# Designing a nanobody against a DUF4440 domain-containing protein

This site on the DUF4440 domain-containing protein mixes methionines and aromatic rings with charged and polar loops. A binder must cover nonpolar surface while finding partners, or leaving water, for the arginines, aspartates and asparagines nearby.

Target sequence: MASVEQELLALERQFWTGGSKFYQENVDESCLIVFNRDMAGVMSNKDIAATVKNGNRWKDLEIKLKGLVTPSEDTTILSYEARATRESGGRYAALVSTGYAKRDGRWKMVFHQQTPLA

Starting nanobody: QVQLQESGGGLVQAGGSLRLSCTVSGRTLGLVGRGWFRQAAGKGREFVAAMDLIYLTTYHTDSVKGRFTISKDSAKNTMYLQMNSLKPEDTAVYYCAHSLQPDGPEDPEIYDNWGQGTQVTVSS

Co-folded model of the target and the binder:
């Protein structure tokens, strides 16, 4: 059986590469998003899924887990360092934090933050 | 609910510069695709430049690459198009636009909100 860590890291990889259908199925009713001054706040599932259309334009994704906490059986927060290449060829790196809540036996994203690394 | 207004157009000599501004009012959370398009007389609306506000990626059509720069001022809710080394073929009405999605920025169909346009005329 996959650990919670393995299960959530698999979801994270799919959020980086997946499209609107994956987001619709795996983001909770609403989610707190924090990317930068212009992208910070609570967004609905529909609006978040609309930000991806036919999949993510990331390739060569590398994830290094930094930590995971389980405040309750139904809540997990993880953080990792991500490195990936944009479709245009540029590199991107960030520290990522994602919060999940369990809904009907399934983990749904309720929080997501990225802190870009220089 | 979201309104966009372009400004900064005008008449300029070839080789000159202009900076277009696009000010947004209303609720903007989630409107992370930011784009500039232009429409010359007798032609369709064409993609000029775009910015992805999630990852801060910028895109430019080949004919303006190296001459035009898209940027933003978040404190003023304003997007800019700096246009340098202007040519007569840059003459057009320039429109700013916003979308919920950053992907496919060259496709005008992804954009949900459009400004009214500002005329740029480059004389030879």
């Amino acid at each position: 059986m996959a650990s919670v860590e393995q299960e959530l890291l698999a979801l994270e990889r799919q959020f980086w590469t997946g499209g609107s259908k994956f987001y619709q199925e795996n983001v909770d009713e609403s989610c707190l998003i924090v990317f930068n001054r212009d992208m910070a706040g609570v967004m609905s599932n529909k609006d978040i899924a609309a930000t991806v259309k036919n999949g993510n334009r990331w390739k060569d994704l590398e994830i290094k887990l930094k930590g995971l906490v389980t405040p309750s059986e139904d809540t997990t927060i993880l953080s990792y360092e991500a490195r990936a290449t944009r479709e245009s060829g540029g590199r991107y790196a960030a520290l990522v934090s994602t919060g999940y809540a369990k809904r009907d036996g399934r983990w749904k994203m309720v929080f997501h933050q990225q802190t870009p690394l220089a | 609910q979201v309104q966009l207004q372009e400004s900064g157009g005008g008449l300029v000599q070839a080789g000159g510069s202009l900076r277009l501004s696009c000010t947004v009012s209303g609720r903007t959370l989630g409107l992370v695709g930011r784009g500039w398009f232009r429409q010359a007389a007798g032609k369709g609306r064409e993609f000029v430049a775009a910015m992805d506000l999630i990852y801060l990626t910028t895109y430019h059509t080949d004919s303006v690459k190296g001459r035009f720069t898209i940027s933003k001022d978040s404190a003023k809710n304003t997007m800019y198009l700096q246009m340098n080394s202007l040519k007569p073929e840059d003459t057009a009405v320039y429109y700013c636009a916003h979308s919920l999605q950053p992907d496919g920025p060259e496709d005008p169909e992804i954009y949900d909100n459009w400004g009214q346009g500002t005329q740029v005329t480059v004389s030879s």

Residues are numbered sequentially along each chain, not by an antibody scheme. All structures and outcomes are computed rather than measured, each effect coming from a comparison of predicted interfaces.

Initially, the binder's L29 in CDR1 lies across target M39, A40, G41 and M43. In CDR2, I54 meets target F35 and M39, and Y55 meets target F35, W58 and Y92. CDR3 rests on target A50, T51 and K53.

1. Looking at L29E/Y55D/G104D, the predicted binding verdict is strongly unfavorable. No reliable complex emerges, so new contacts cannot be read. Carboxylates replace L29 and Y55, which cover the target's methionines and aromatic rings, while G104 has no stable contact to lose. The cost of burying charge is a plausible cause, though the three mutations cannot be separated. The starting sequence remains the working design.

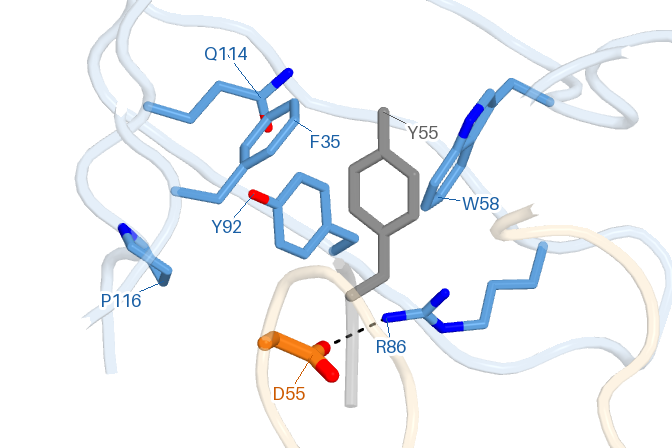
Y55D near target F35, W58 and Y92, with the old side chain gray, the new one orange and target residues blue. Dashes in these pictures mark polar contacts in a single prediction; the text follows the consensus of the predictions, so the two can differ.

2. Owing to L29M/I54T/Y55L, the modelled complex weakens sharply. Its placement is again uncertain, although no charge is added. Threonine offers less nonpolar surface than I54 presents to target F35 and M39, and leucine lacks the ring of Y55. Shape may therefore matter alongside hydrophobicity. None of these mutations is kept.

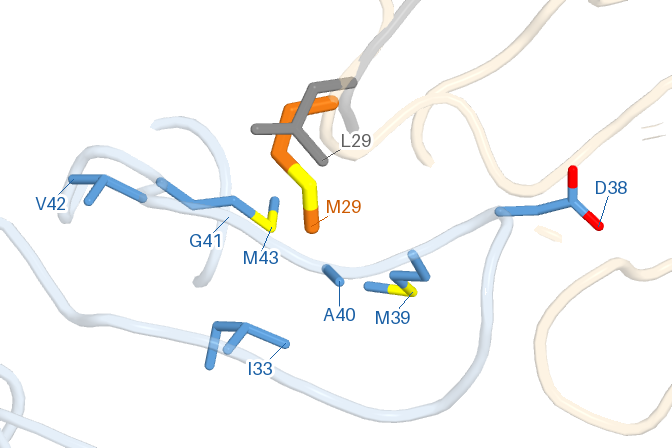
L29M beside target M39, A40, G41 and M43.

3. G30E/I54M/G104W is predicted to be binding-neutral. The binder's M54 keeps target F35, loses M39 and makes a backbone hydrogen bond to target N36. E30 brings a like charge near target D47, while W104 only grazes target N54. Elsewhere, D103 settles against target R57 and S74 leaves target R37. Small gains and losses may cancel, and the working design stands.

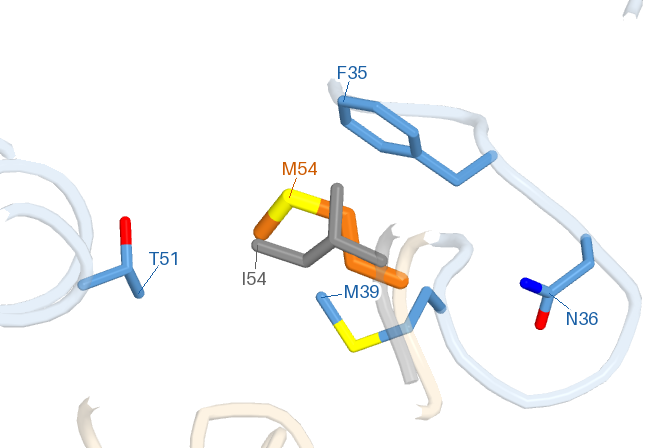
I54M among target F35, N36, M39 and T51.

4. Under D103S/I110R, computed affinity for the target holds steady. Serine turns the glancing contacts of D103 into a hydrogen bond with target N54, and R110 brushes target K53 and N54 where isoleucine has no lasting contact. Such peripheral interactions may offer little over water. Neither mutation is adopted.

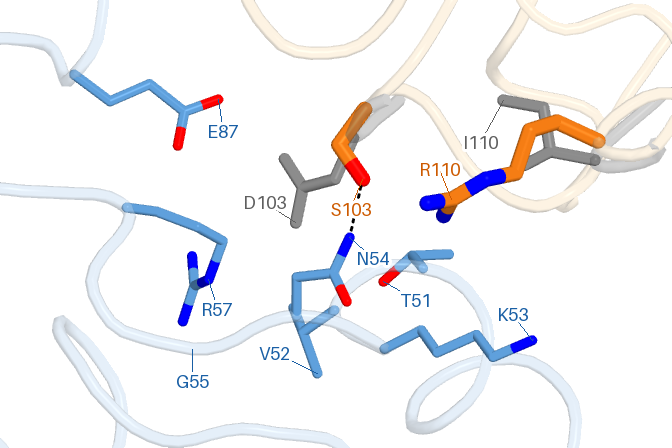
D103S and I110R with target K53, N54, G55 and R57.

5. What happens to predicted binding with L29V/D103E is that it stays put. The shorter V29 holds target A40, G41 and M43 but loses M39. The longer E103 lies against target R57 and forms a salt bridge with target R86, while Q101 gains a hydrogen bond to target N54. These additions may offset the lost packing. The working design is unchanged.

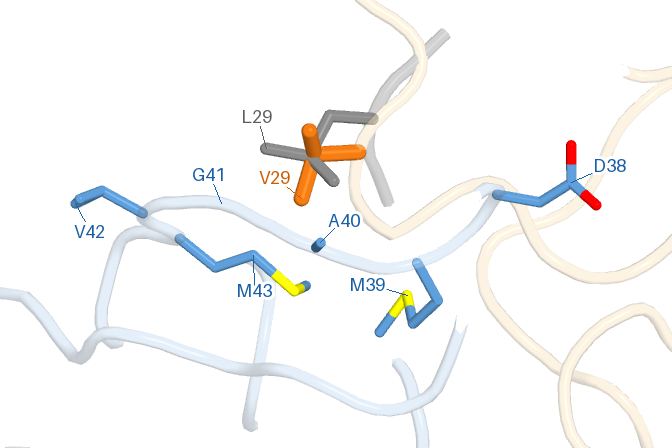
L29V alongside target M39, A40, G41 and M43.

6. Introducing T57I/L100P is expected to raise binding to the target. I57 stays against target R86 without threonine's hydrogen bond, and D103 gains a salt bridge to that arginine. P100 only skims target A50 and T51, whereas leucine sits firmly on A50. Proline's restricted backbone may help organize CDR3, but neither mutation is tested alone. Both enter the working design.

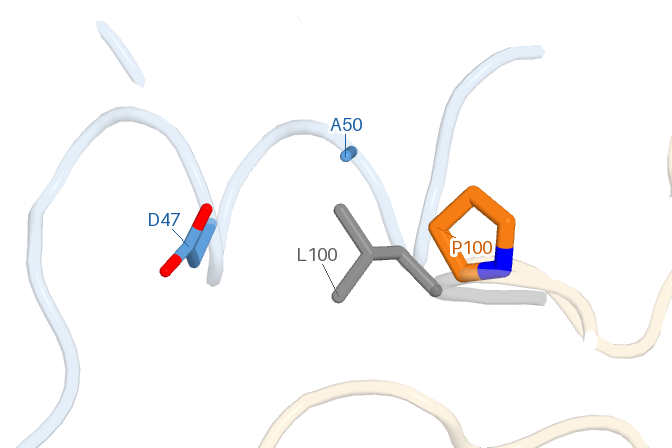
L100P near target D47 and A50.

7. Looking at V32P/I57D/D103F, the computed verdict is favorable. D57 takes over the salt bridge to target R86, which the binder's D52 and D103 both give up. F103 lies against target R57 and adds W58, partners suited to an aromatic ring. P32 keeps valine's contact with target M39 but not T51, which the binder's P102 now meets, and Q101 bonds to the backbone of target N54. The gain may reflect a better division of charged and nonpolar roles. All three mutations are carried forward.

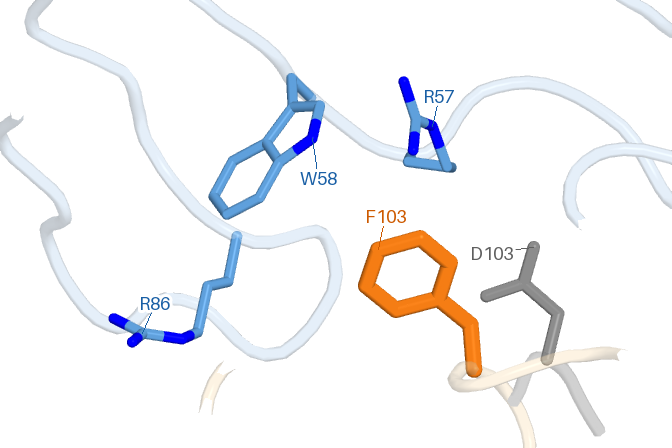
D103F with target R57, W58 and R86.

8. With D52N/L53N/P102Q, the modelled complex stays about as strong as before. N53 trades leucine's packing on target M39 for a hydrogen bond to target D38. Q102 adds backbone and side-chain hydrogen bonds to target T51, Y55 gains target Q114, and position 52 remains unengaged. However, Q101 loses the backbone of target N54 and F103 leaves target W58, perhaps cancelling the gains. The variant is set aside.

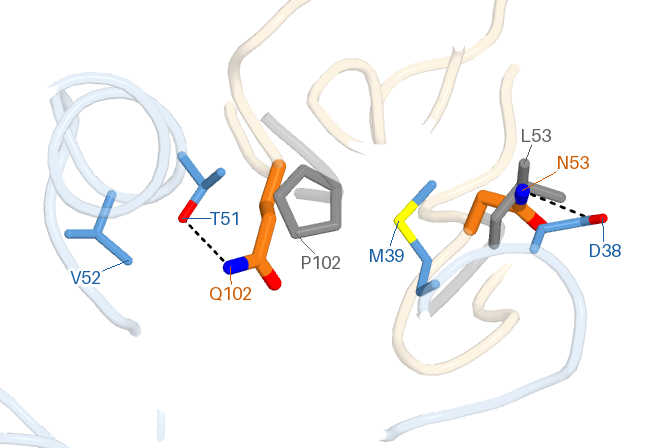
L53N and P102Q with target D38, M39, T51 and V52.

9. L53N/P102Q/P105V is binding-neutral in the prediction. N53 keeps only the backbone hydrogen bond to target N36, Q102 adds one to target T51, and V105, like the proline it replaces, finds no stable partner. P32 shifts from target M39 to T51, and the binder's R27 loses its salt bridge with target D47. Contacts are redistributed without evident benefit, so nothing is retained.

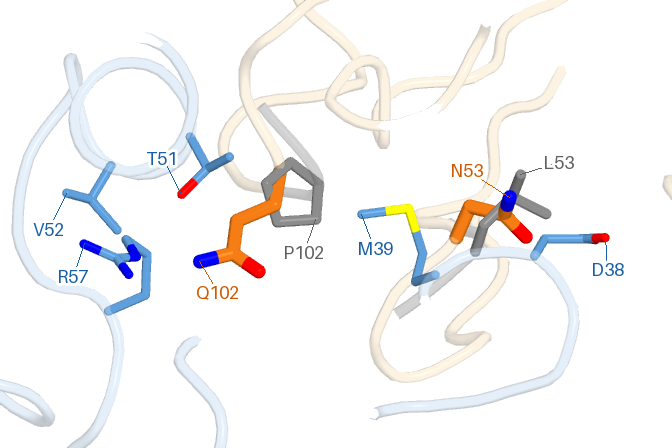
L53N and P102Q near target M39, T51, V52 and R57.

10. Under L53N/P102Q alone, predicted affinity goes down. Both N53 and P32 lose target M39, Q101 loses the backbone of target N54, and F103 loses target W58. New contacts to target T51, from P32 and the backbone of Q102, apparently fail to compensate. Adding D52N or P105V makes this pair neutral, yet neither residue steadily touches the target, so their own contacts do not explain the difference. The working design stays.

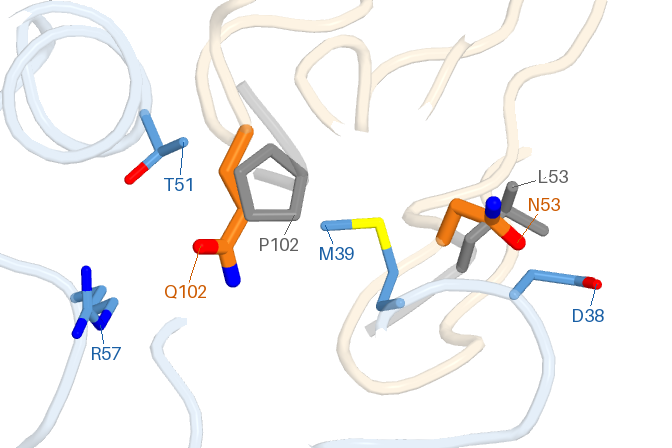
L53N and P102Q beside target D38, M39, T51 and R57.

11. What happens with D52N/P102Q is that computed binding stays put. N52 remains unengaged, while Q102 adds hydrogen bonds to target T51 and Y55 adds one to target Q114. Against this, R27 loses target D47, Q101 the backbone of target N54, and F103 target W58. The outcome matches round 8, suggesting that L53N matters little in this background. Neither mutation is kept.

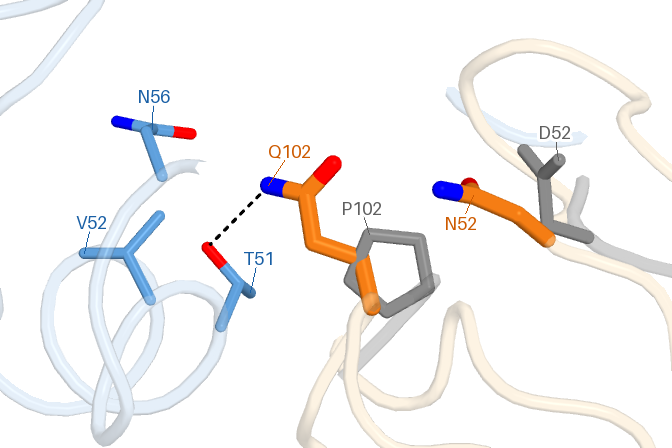
P102Q and D52N with target T51, V52 and N56.

12. Introducing L53V/I54E/P100L is expected to lower binding greatly. The nanobody can no longer be placed with confidence. Glutamate at position 54 would put charge against target F35 and M39, where isoleucine and methionine are both accommodated. That is a likely cause, but shortening L53 beside target M39 and undoing the proline at 100 may contribute. The variant is discarded.

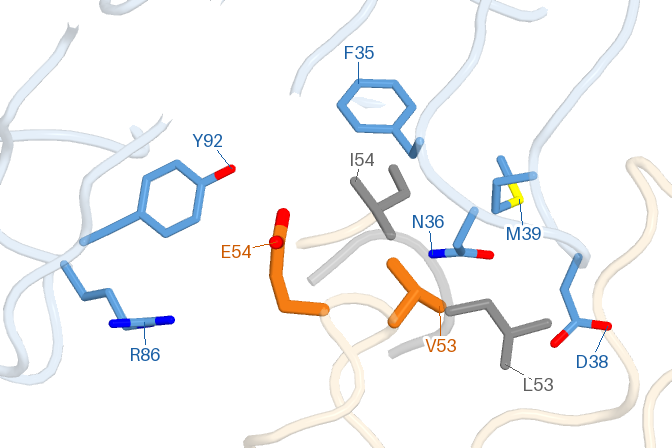
I54E and L53V laid onto the earlier design's pose, near target F35, N36, D38 and M39.

13. Looking at D57T/P100K/F103D, the predicted verdict is neutral. T57 replaces the salt bridge to target R86 with a hydrogen bond, K100 still rests on target A50, and D103 gives up target R57 and W58. P32 and Q101 gain target T51, while R27 loses target D47. The contacts do not readily explain this tolerance, which cautions against crediting round 7 to D57 or F103 alone. The working design is retained.

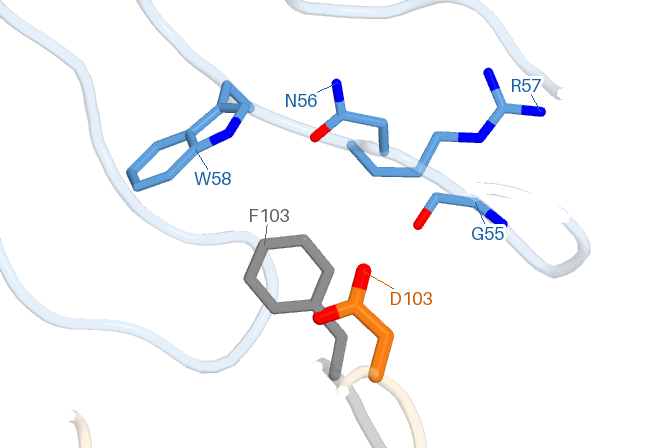
F103D beside target G55, N56, R57 and W58.

14. Owing to R27S/Y55S/F103D, the modelled complex weakens severely. S27 loses the salt bridge to target D47, S55 abandons target W58 and Y92, and D103 scarcely reaches target R57. Hydrogen bonds from I54 to target N36 and from Q101 to the backbone of target N54 also disappear. Because round 13 tolerates both F103D and loss of the R27 bridge, removal of the tyrosine ring is the likeliest cause. Nothing is carried forward.

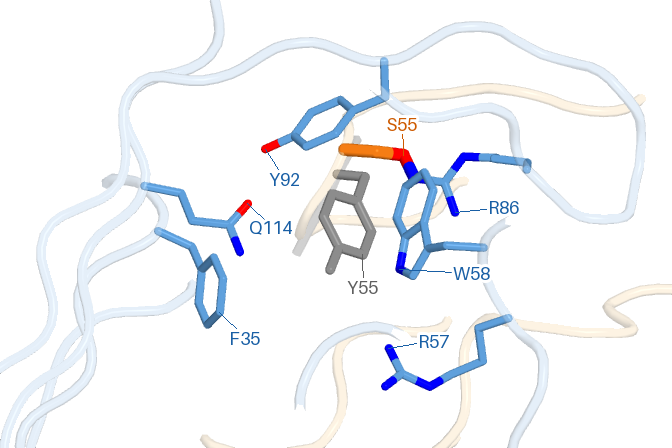
Y55S among target F35, W58, R86 and Y92.

15. R34A/L53N/Q101A is a predicted loss for binding. A101 touches target T51 and K53 but cannot make glutamine's hydrogen bonds to target N54. N53 loses target M39 and F103 loses target W58, while target T51 exchanges the binder's P102 for I54. Position 34 has no stable target contact before or after, so any effect there is probably indirect. The cause may be shared, and the working design stands.

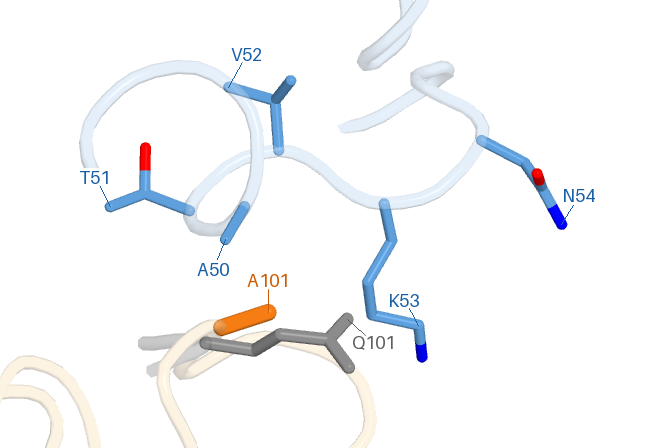
Q101A near target T51, K53 and N54.

16. Under D57E/F103W, computed affinity holds steady. E57 preserves the salt bridge to target R86. The larger W103 keeps target R57 and W58, reaches target K53 and donates a hydrogen bond to the backbone of target T51. Meanwhile, Q101 loses its hydrogen bonds to target N54 and P102 leaves target T51, so tryptophan may gain at its neighbors' expense. The mutations are not adopted.

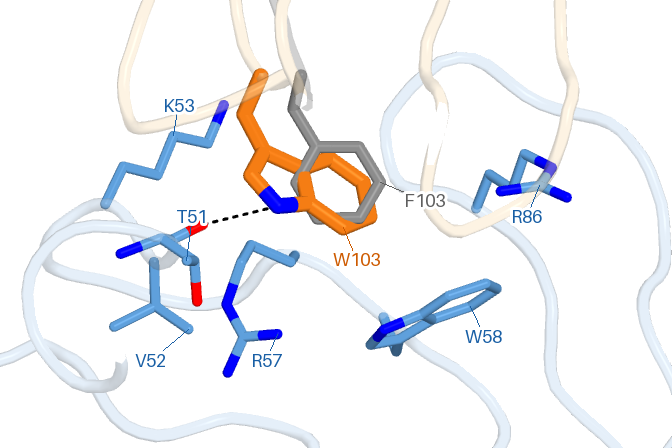
F103W with target T51, K53, R57 and W58.

The best design overall is that of round 7, which carries V32P/T57D/L100P/D103F relative to the start. Its interface is confidently modelled, and its predicted binding is far better than that of the starting nanobody.

Final nanobody: QVQLQESGGGLVQAGGSLRLSCTVSGRTLGLPGRGWFRQAAGKGREFVAAMDLIYLDTYHTDSVKGRFTISKDSAKNTMYLQMNSLKPEDTAVYYCAHSPQPFGPEDPEIYDNWGQGTQVTVSS

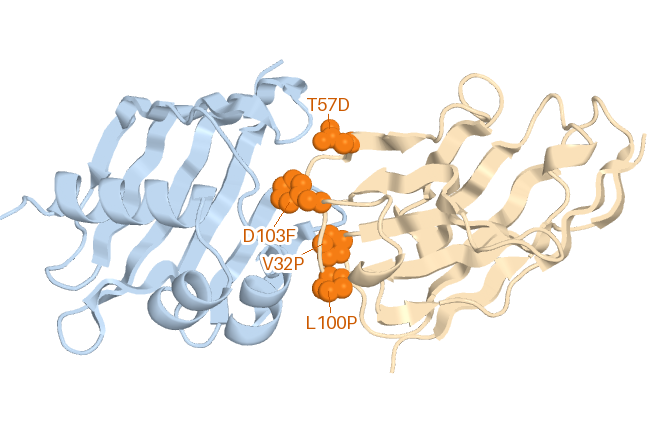
The final complex, with the target pale blue, the binder pale orange and side chains that differ from the start as orange spheres.

The predictions favor a nonpolar core, with the binder's L29 across target M39 to M43, I54 on target F35 and M39, and the ring of Y55 against target W58 and Y92. Valine at 29 and methionine at 54 are tolerated in the combinations tried. Every large predicted loss involves replacing Y55 or placing charge at 54, though always alongside other mutations.

Around this core, the favored design has prolines at 32 and 100, an acid at 57 facing target R86, glutamine at 101 bonding to target N54, and an aromatic ring at 103 on target R57 and W58. These features are supported as a set, and positions 57, 100 and 103 accept alternatives. Framework K72 and S74 engage target D38 but are untested. The predictions argue against charged or small polar side chains in the core, and give no reason to trade L53 or P102 for amides, whose added hydrogen bonds come with lost contacts elsewhere.